# Side-chain changes in a minibinder for a helix-hairpin-helix protein

A lone proline sits on a loop at one edge of this site, beside a leucine-rich helical surface bordered by lysines. The target is a helix-hairpin-helix domain-containing protein from Bacillaceae, possibly just one domain of it.

Target sequence: MSSNPKLPLTQNEKTKLRKAKVKISEVHTLSTEQLAQMLNIPDERARTVKGLAEFQTVPSIGYKLAEKLVCRLNIYTLKEIKDKNGADLFDDLEQHLGVWTDGCVLFSP

The starting binder, 68 residues long: MTEEQFRIALSIMEAFGMSPDEAHRVYLKSQGISKRMQRRIIRLVKRLAPGDYDLQFELVLKYARENQ

The predicted pose of the binder on its target:
């Protein structure tokens, strides 16, 4: 059986999932709009929670990696990754954060 | 673990400078490959394609199919 993803939900939000009979393992199947309405939260927070849930459906990808993808890179879906290799993802990270690779001298103005 | 999930896991691990070993192992286990054969395949693909996650991906798929 798949383990439940780790999601940064408040107790109130967890209660709303229970009342709607939605398991934590099923959160990734909801649209951002459905999740936002169900939890009564902004779309931005719903997109974050949904993205964290989606990445954790991949075995060997836990909360720590999911958090980096969603919160640091603003990558929310597996679709966004499926046609990129790790070098492309690393380049996107550099451009998004303004951080160059191990050539750190490039960051010194 | 599907082939697509495996590819995605390797891409993420490469981007963050992580070893591909866990992704290799989880995929091979999901394909029913014995623990002994998992270790042999992982050792072989890392020797054949050191540092090349894309080629290691293809080789793991190949050897998993051959050993099912």
């Amino acid at each position: 059986m798949s383990s439940n993803p780790k999601l940064p939900l408040t107790q109130n939000e967890k209660t709303k999932l229970r009342k709607a009979k939605v398991k934590i393992s099923e959160v990734h199947t909801l649209s951002t709009e459905q999740l936002a309405q169900m939890l009564n939260i902004p779309d931005e927070r719903a997109r974050t929670v949904k993205g964290l849930a989606e990445f954790q459906t991949v075995p060997s990808i836990g909360y720590k990696l999911a958090e980096k993808l969603v919160c640091r890179l603003n990558i929310y879906t597996l679709k966004e990754i499926k046609d990129k290799n790790g070098a492309d993802l690393f380049d996107d990270l550099e451009q998004h954060l303004g951080v160059w690779t191990d050539g750190c001298v490039l960051f010194s103005p | 673990m599907t082939e697509e999930q495996f590819r995605i896991a390797l891409s993420i691990m490469e981007a963050f400078g992580m070893s591909p070993d866990e992704a290799h192992r989880v995929y091979l286990k999901s394909q029913g490959i014995s623990k002994r054969m998992q270790r042999r395949i992982i050792r072989l693909v890392k020797r054949l394609a050191p540092g090349d996650y894309d080629l290691q991906f293809e080789l793991v798929l190949k050897y998993a199919r051959e050993n099912q």

None of these binders was made or assayed, so every structure and outcome is a computed prediction. Each variant was built on the running best, initially the starting design, which met the target mainly through its first helix.

## 1. I12S and V26M

The binder with I12S and V26M was predicted to bind less avidly than the running best. Ile12 had packed against the target's Ile61, Leu69 and Ile81, while Val26, on the second helix, grazed Pro59 and Ser60. The variant had no reliable pose. A hydroxyl may suit that greasy patch poorly, but neither substitution was isolated.

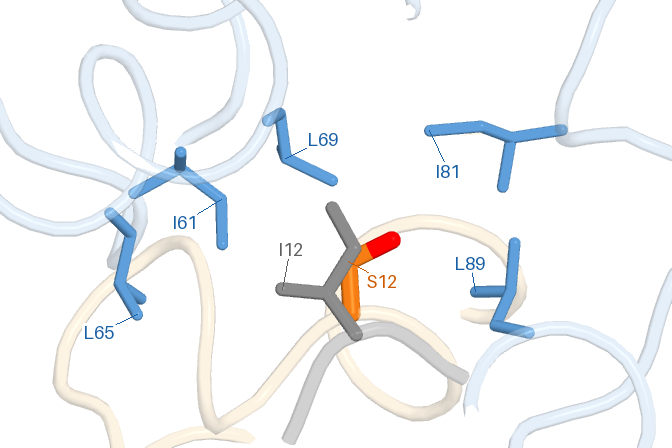
I12S overlaid on the earlier pose near target Ile61, Leu69 and Ile81, with the old side chain gray, the new one orange and target residues blue. In every panel, a dashed line is a polar contact in that particular model; the text counts only contacts that most of the models share.

## 2. D54P

D54P seemed to hurt predicted binding. Asp54, in the binder's fourth helix, had only brushed the target's Asn85, yet the docking became uncertain. Proline lacks a backbone NH and may have disturbed that helix.

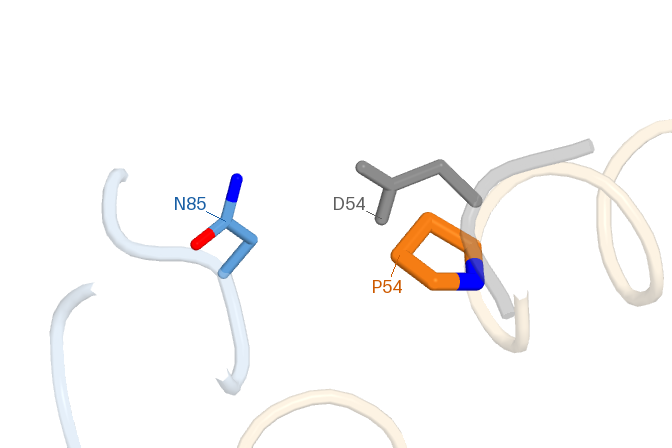
D54P overlaid on the earlier pose, with target Asn85.

## 3. M1F

M1F, placed in the running best, shifted modelled binding unfavorably. The binder's N-terminal methionine had rested on the target's Pro59, and phenylalanine gave no dependable placement. Perhaps a rigid ring fits there less easily than a flexible chain.

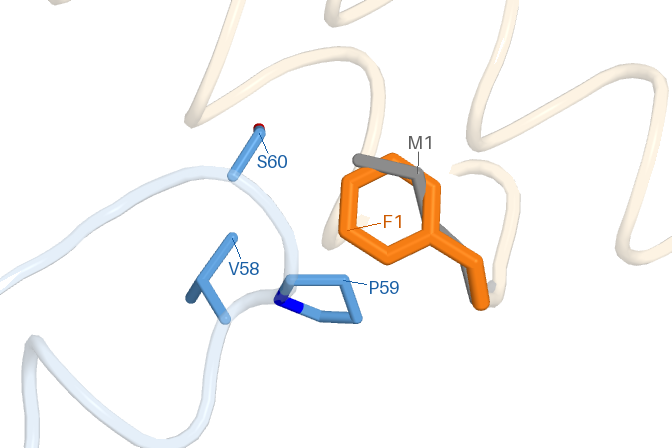
M1F overlaid on the earlier pose, with target Val58, Pro59 and Ser60.

## 4. M1K and Q5K

With M1K and Q5K, computed binding came out weaker. Met1 and first-helix Gln5 had covered the target's Pro59 and Val58, respectively. Charges may be unwelcome against those nonpolar side chains, though no clear pose emerged to check this.

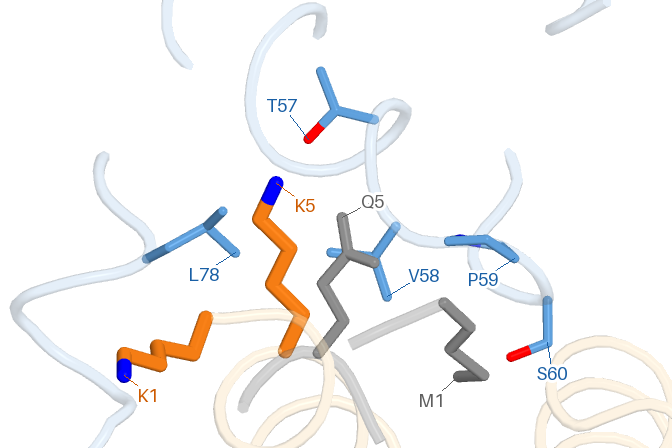
M1K and Q5K overlaid on the earlier pose, near target Val58 and Pro59.

## 5. R7Q, A9F and A15H

Against the running best, the R7Q, A9F and A15H variant ranked lower for predicted binding. Along the first helix, Arg7 had skimmed the target's Lys84, Ala9 had skimmed the Val58 to Ile61 loop, and Ala15 had nestled against Gly86 and Leu89. The new complex was unresolved. Rings replacing both alanines plausibly caused crowding.

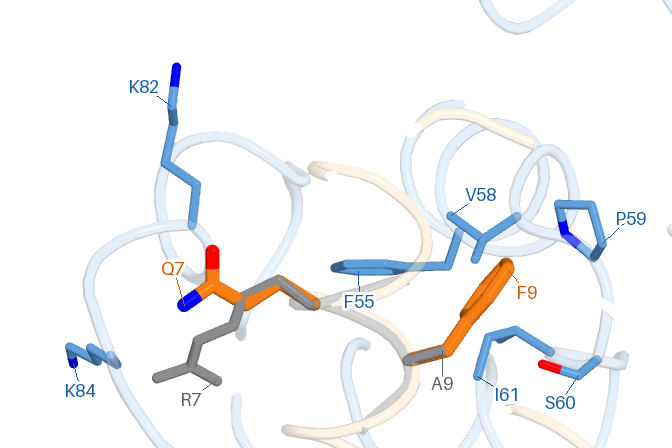
A9F and R7Q overlaid on the earlier pose, near target Pro59, Ile61 and Lys84.

## 6. S11N and L55R

S11N and L55R left expected binding about as it was. Ser11, in the first helix, had lightly touched the target around Lys84. Asn11 hydrogen-bonded to that residue's backbone and packed against Asn85. Binder position 55 made no lasting contact either way. An added hydrogen bond need not pay, since polar groups give up water to form it. Neither substitution was kept.

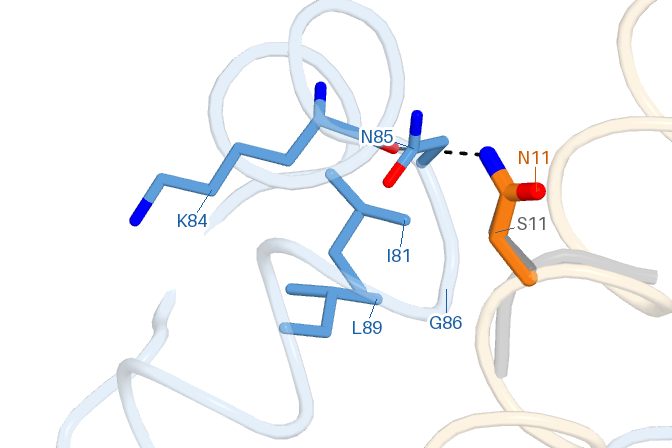
S11N with target Lys84, Asn85 and Gly86.

## 7. Q5E and D54E

The binder with Q5E and D54E was expected to bind less avidly, and its position was uncertain. Gln5 had lain against the target's Val58, where a carboxylate could be awkward. D54E only lengthened an acid near the target's Asn85, but its share is unknown.

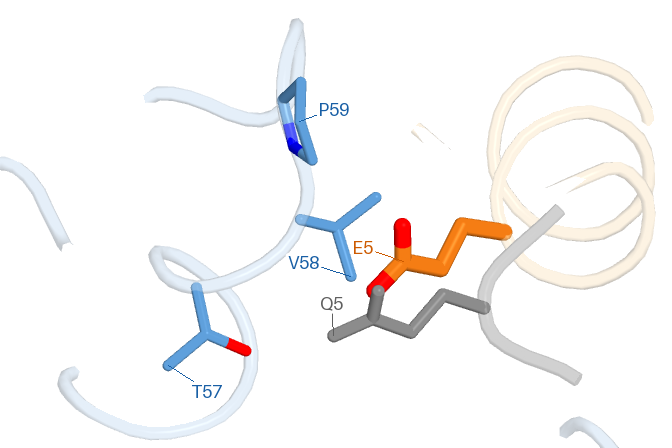
Q5E with target Thr57, Val58 and Pro59.

## 8. I8Y, A9V and F16L

I8Y, A9V and F16L together seemed to harm modelled binding. Ile8 had packed on the target's Leu78 and Ile81, Ala9 had bordered the Pro59 loop, and Phe16 had spanned Leu65, Lys68 and Leu69. No trustworthy pose remained. Enlarging two side chains and shrinking another probably spoiled the first helix's fit.

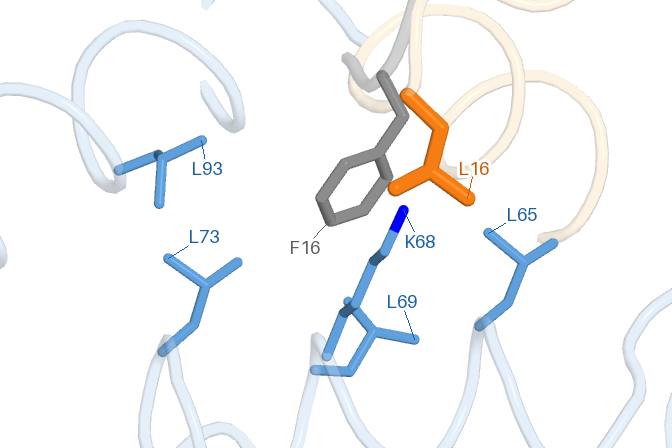
F16L overlaid on the earlier pose, with target Leu65, Lys68 and Leu69.

## 9. E4D, E14D and F16L

E4D, E14D and F16L shifted predicted binding unfavorably. Glu4 had formed a salt bridge with the target's Lys82, and Glu14 had lain against Gly86. Aspartate reaches less far and favors helices less, while leucine covers less surface than Phe16 did. Without a firm pose, any of these could be responsible.

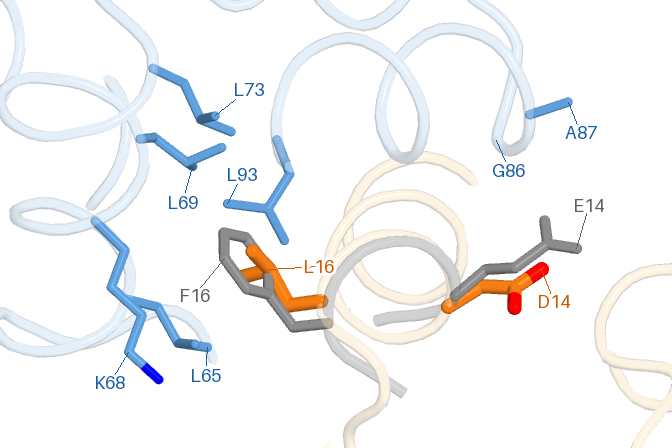
F16L and E14D with target Leu65, Leu69 and Gly86.

## 10. E4N

With E4N, computed binding came out weaker and the docking ill-defined. Asparagine, shorter and neutral, cannot reproduce Glu4's salt bridge to the target's Lys82, suggesting that charge or reach mattered here.

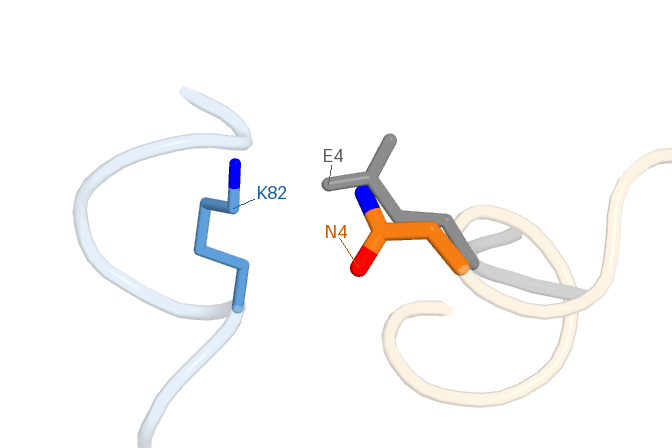
E4N overlaid on the earlier pose, with target Lys82.

## 11. M13R

Compared with the running best, M13R ranked higher for predicted binding. Met13, in the first helix, had hardly reached the target's Ser60, whereas Arg13 hydrogen-bonded to its backbone. The binder's Val26 also settled onto Pro59 and Ser60. Arginine's long chain and donor-rich tip seem well suited to securing this loop. The variant became the running best.

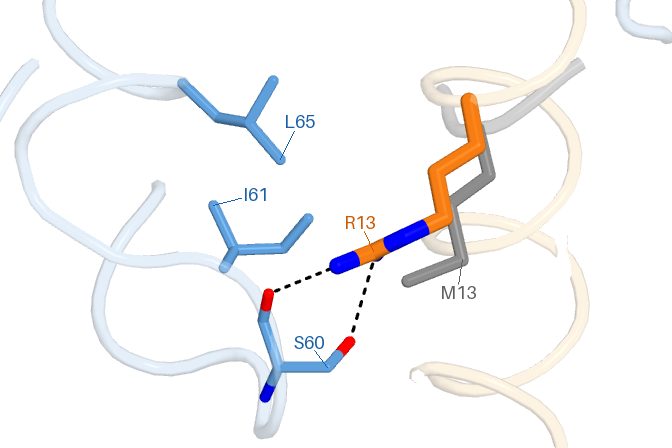
M13R with target Ser60, Ile61 and Leu65.

## 12. I12T and R13G

What I12T and R13G did to predicted binding was weaken it sharply, leaving no credible pose. Glycine removed the side chain bonded to the target's Ser60 and probably loosened the helix. Threonine brought a hydroxyl to where Ile12 had met Ile61, Leu69 and Ile81.

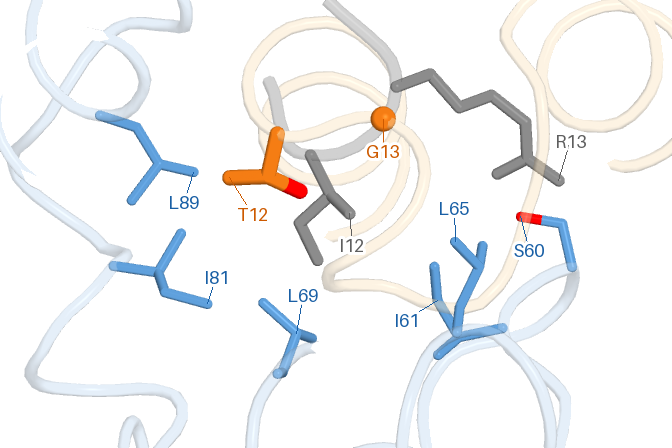
I12T and R13G overlaid on the earlier pose, near target Ser60, Ile61 and Leu69.

## 13. E4D and Q5F

The binder with E4D and Q5F was predicted to bind far less avidly, with no settled orientation. Glu4 had both packed and paired with the target's Lys82, while Gln5 by now only skirted Thr57 to Pro59. The shorter acid, the bulky ring or both could explain the drop.

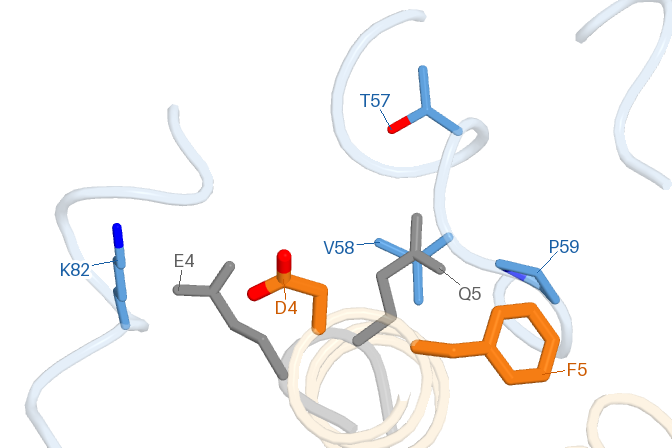
Q5F and E4D overlaid on the earlier pose, near target Val58 and Lys82.

## 14. R13L

R13L seemed to hurt computed binding badly, and the pose became unreliable. Leucine's side chain cannot make Arg13's hydrogen bond to the target's Ser60 backbone. This single substitution supported the idea that arginine's polar tip mattered.

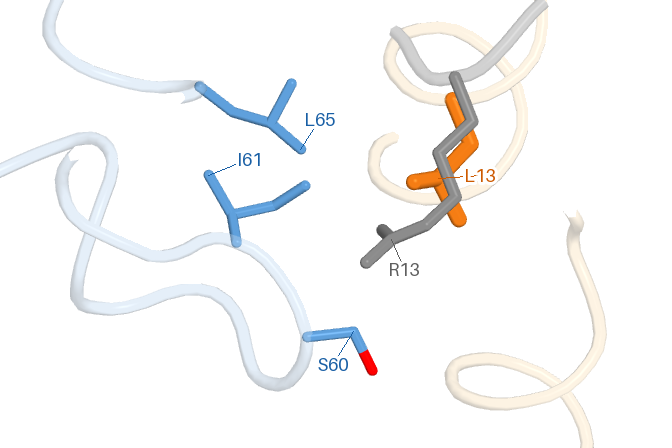
R13L overlaid on the earlier pose, with target Ser60, Ile61 and Leu65.

## 15. A23V and L44K

A23V and L44K gave a large favorable shift in modelled binding, and both were carried forward. Position 23, on the second helix, merely grazed the target's Ser60 before and after. Position 44, on the third, had no persistent target contact. The binder's Gln5 regained its packing on Val58, but the contacts do not explain so large a gain.

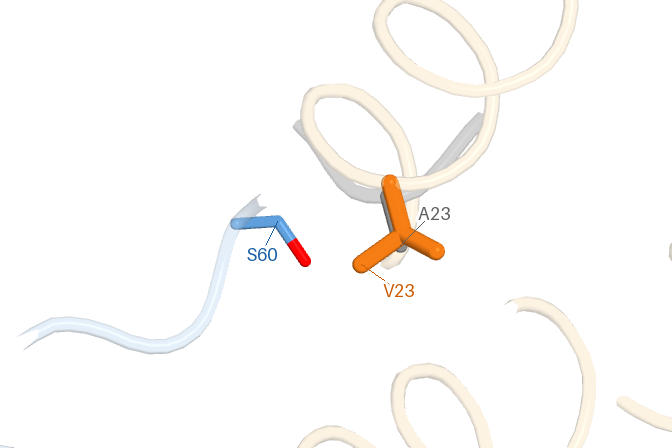
A23V with target Ser60.

## 16. I12A, M18E and V23A

With I12A, M18E and V23A, predicted binding came out stronger, and all were kept. Ala12 still packed on the target's Leu65 and Leu69 but gave up Ile61 and Ile81. Loop residue Met18 had leaned on Leu65, whereas Glu18 formed a salt bridge with Lys68. Position 23 returned to alanine, still just brushing Ser60.

Elsewhere, the binder's Ala9, Ser11 and Phe16 gained packing on Ile61, Asn85 and Arg72, respectively, while Gln5 lost Val58. A smaller residue 12 may have let the helix reseat, though no substitution can be credited alone.

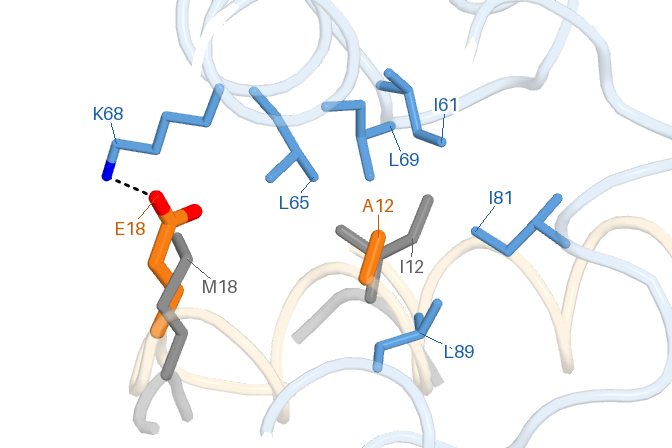
I12A and M18E with target Leu65, Lys68 and Leu69.

## The overall best design

Variant 16 was the best, carrying I12A, M13R, M18E and L44K. Its predicted binding was far better than the start's, with a confidently modelled interface.

Final sequence: MTEEQFRIALSAREAFGESPDEAHRVYLKSQGISKRMQRRIIRKVKRLAPGDYDLQFELVLKYARENQ

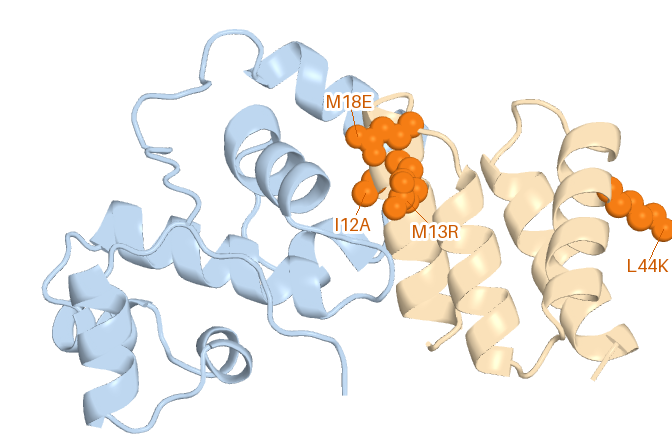
The final complex, with the target pale blue, the binder pale orange and side chains differing from the start as orange spheres.

## What this target wants from a binder

The predictions favor a helix with a nonpolar face: Ile8 against the target's Leu78 and Ile81, alanines at 9, 12 and 15, and Phe16 spread over Leu65, Leu69 and their neighbors. The binder's Met1 and Val26 cover Pro59.

Around that face they favor polar partners. Arg13, bonded to the target's Ser60 backbone, has the clearest support. Glu18 pairs with Lys68, and Arg7, Ser11 and Glu14 bond to the backbones of Lys82, Lys84 and Gly86. Glu4 seems worth keeping, although its salt bridge was absent from the final interface.

The predictions disfavor leucine at 13, asparagine at 4, phenylalanine at 1 and proline at 54. More tentatively, because these came only in combinations, they discourage hydroxyls at 12, rings at 9 or 15, charges at 5, aspartate at 4 and leucine at 16.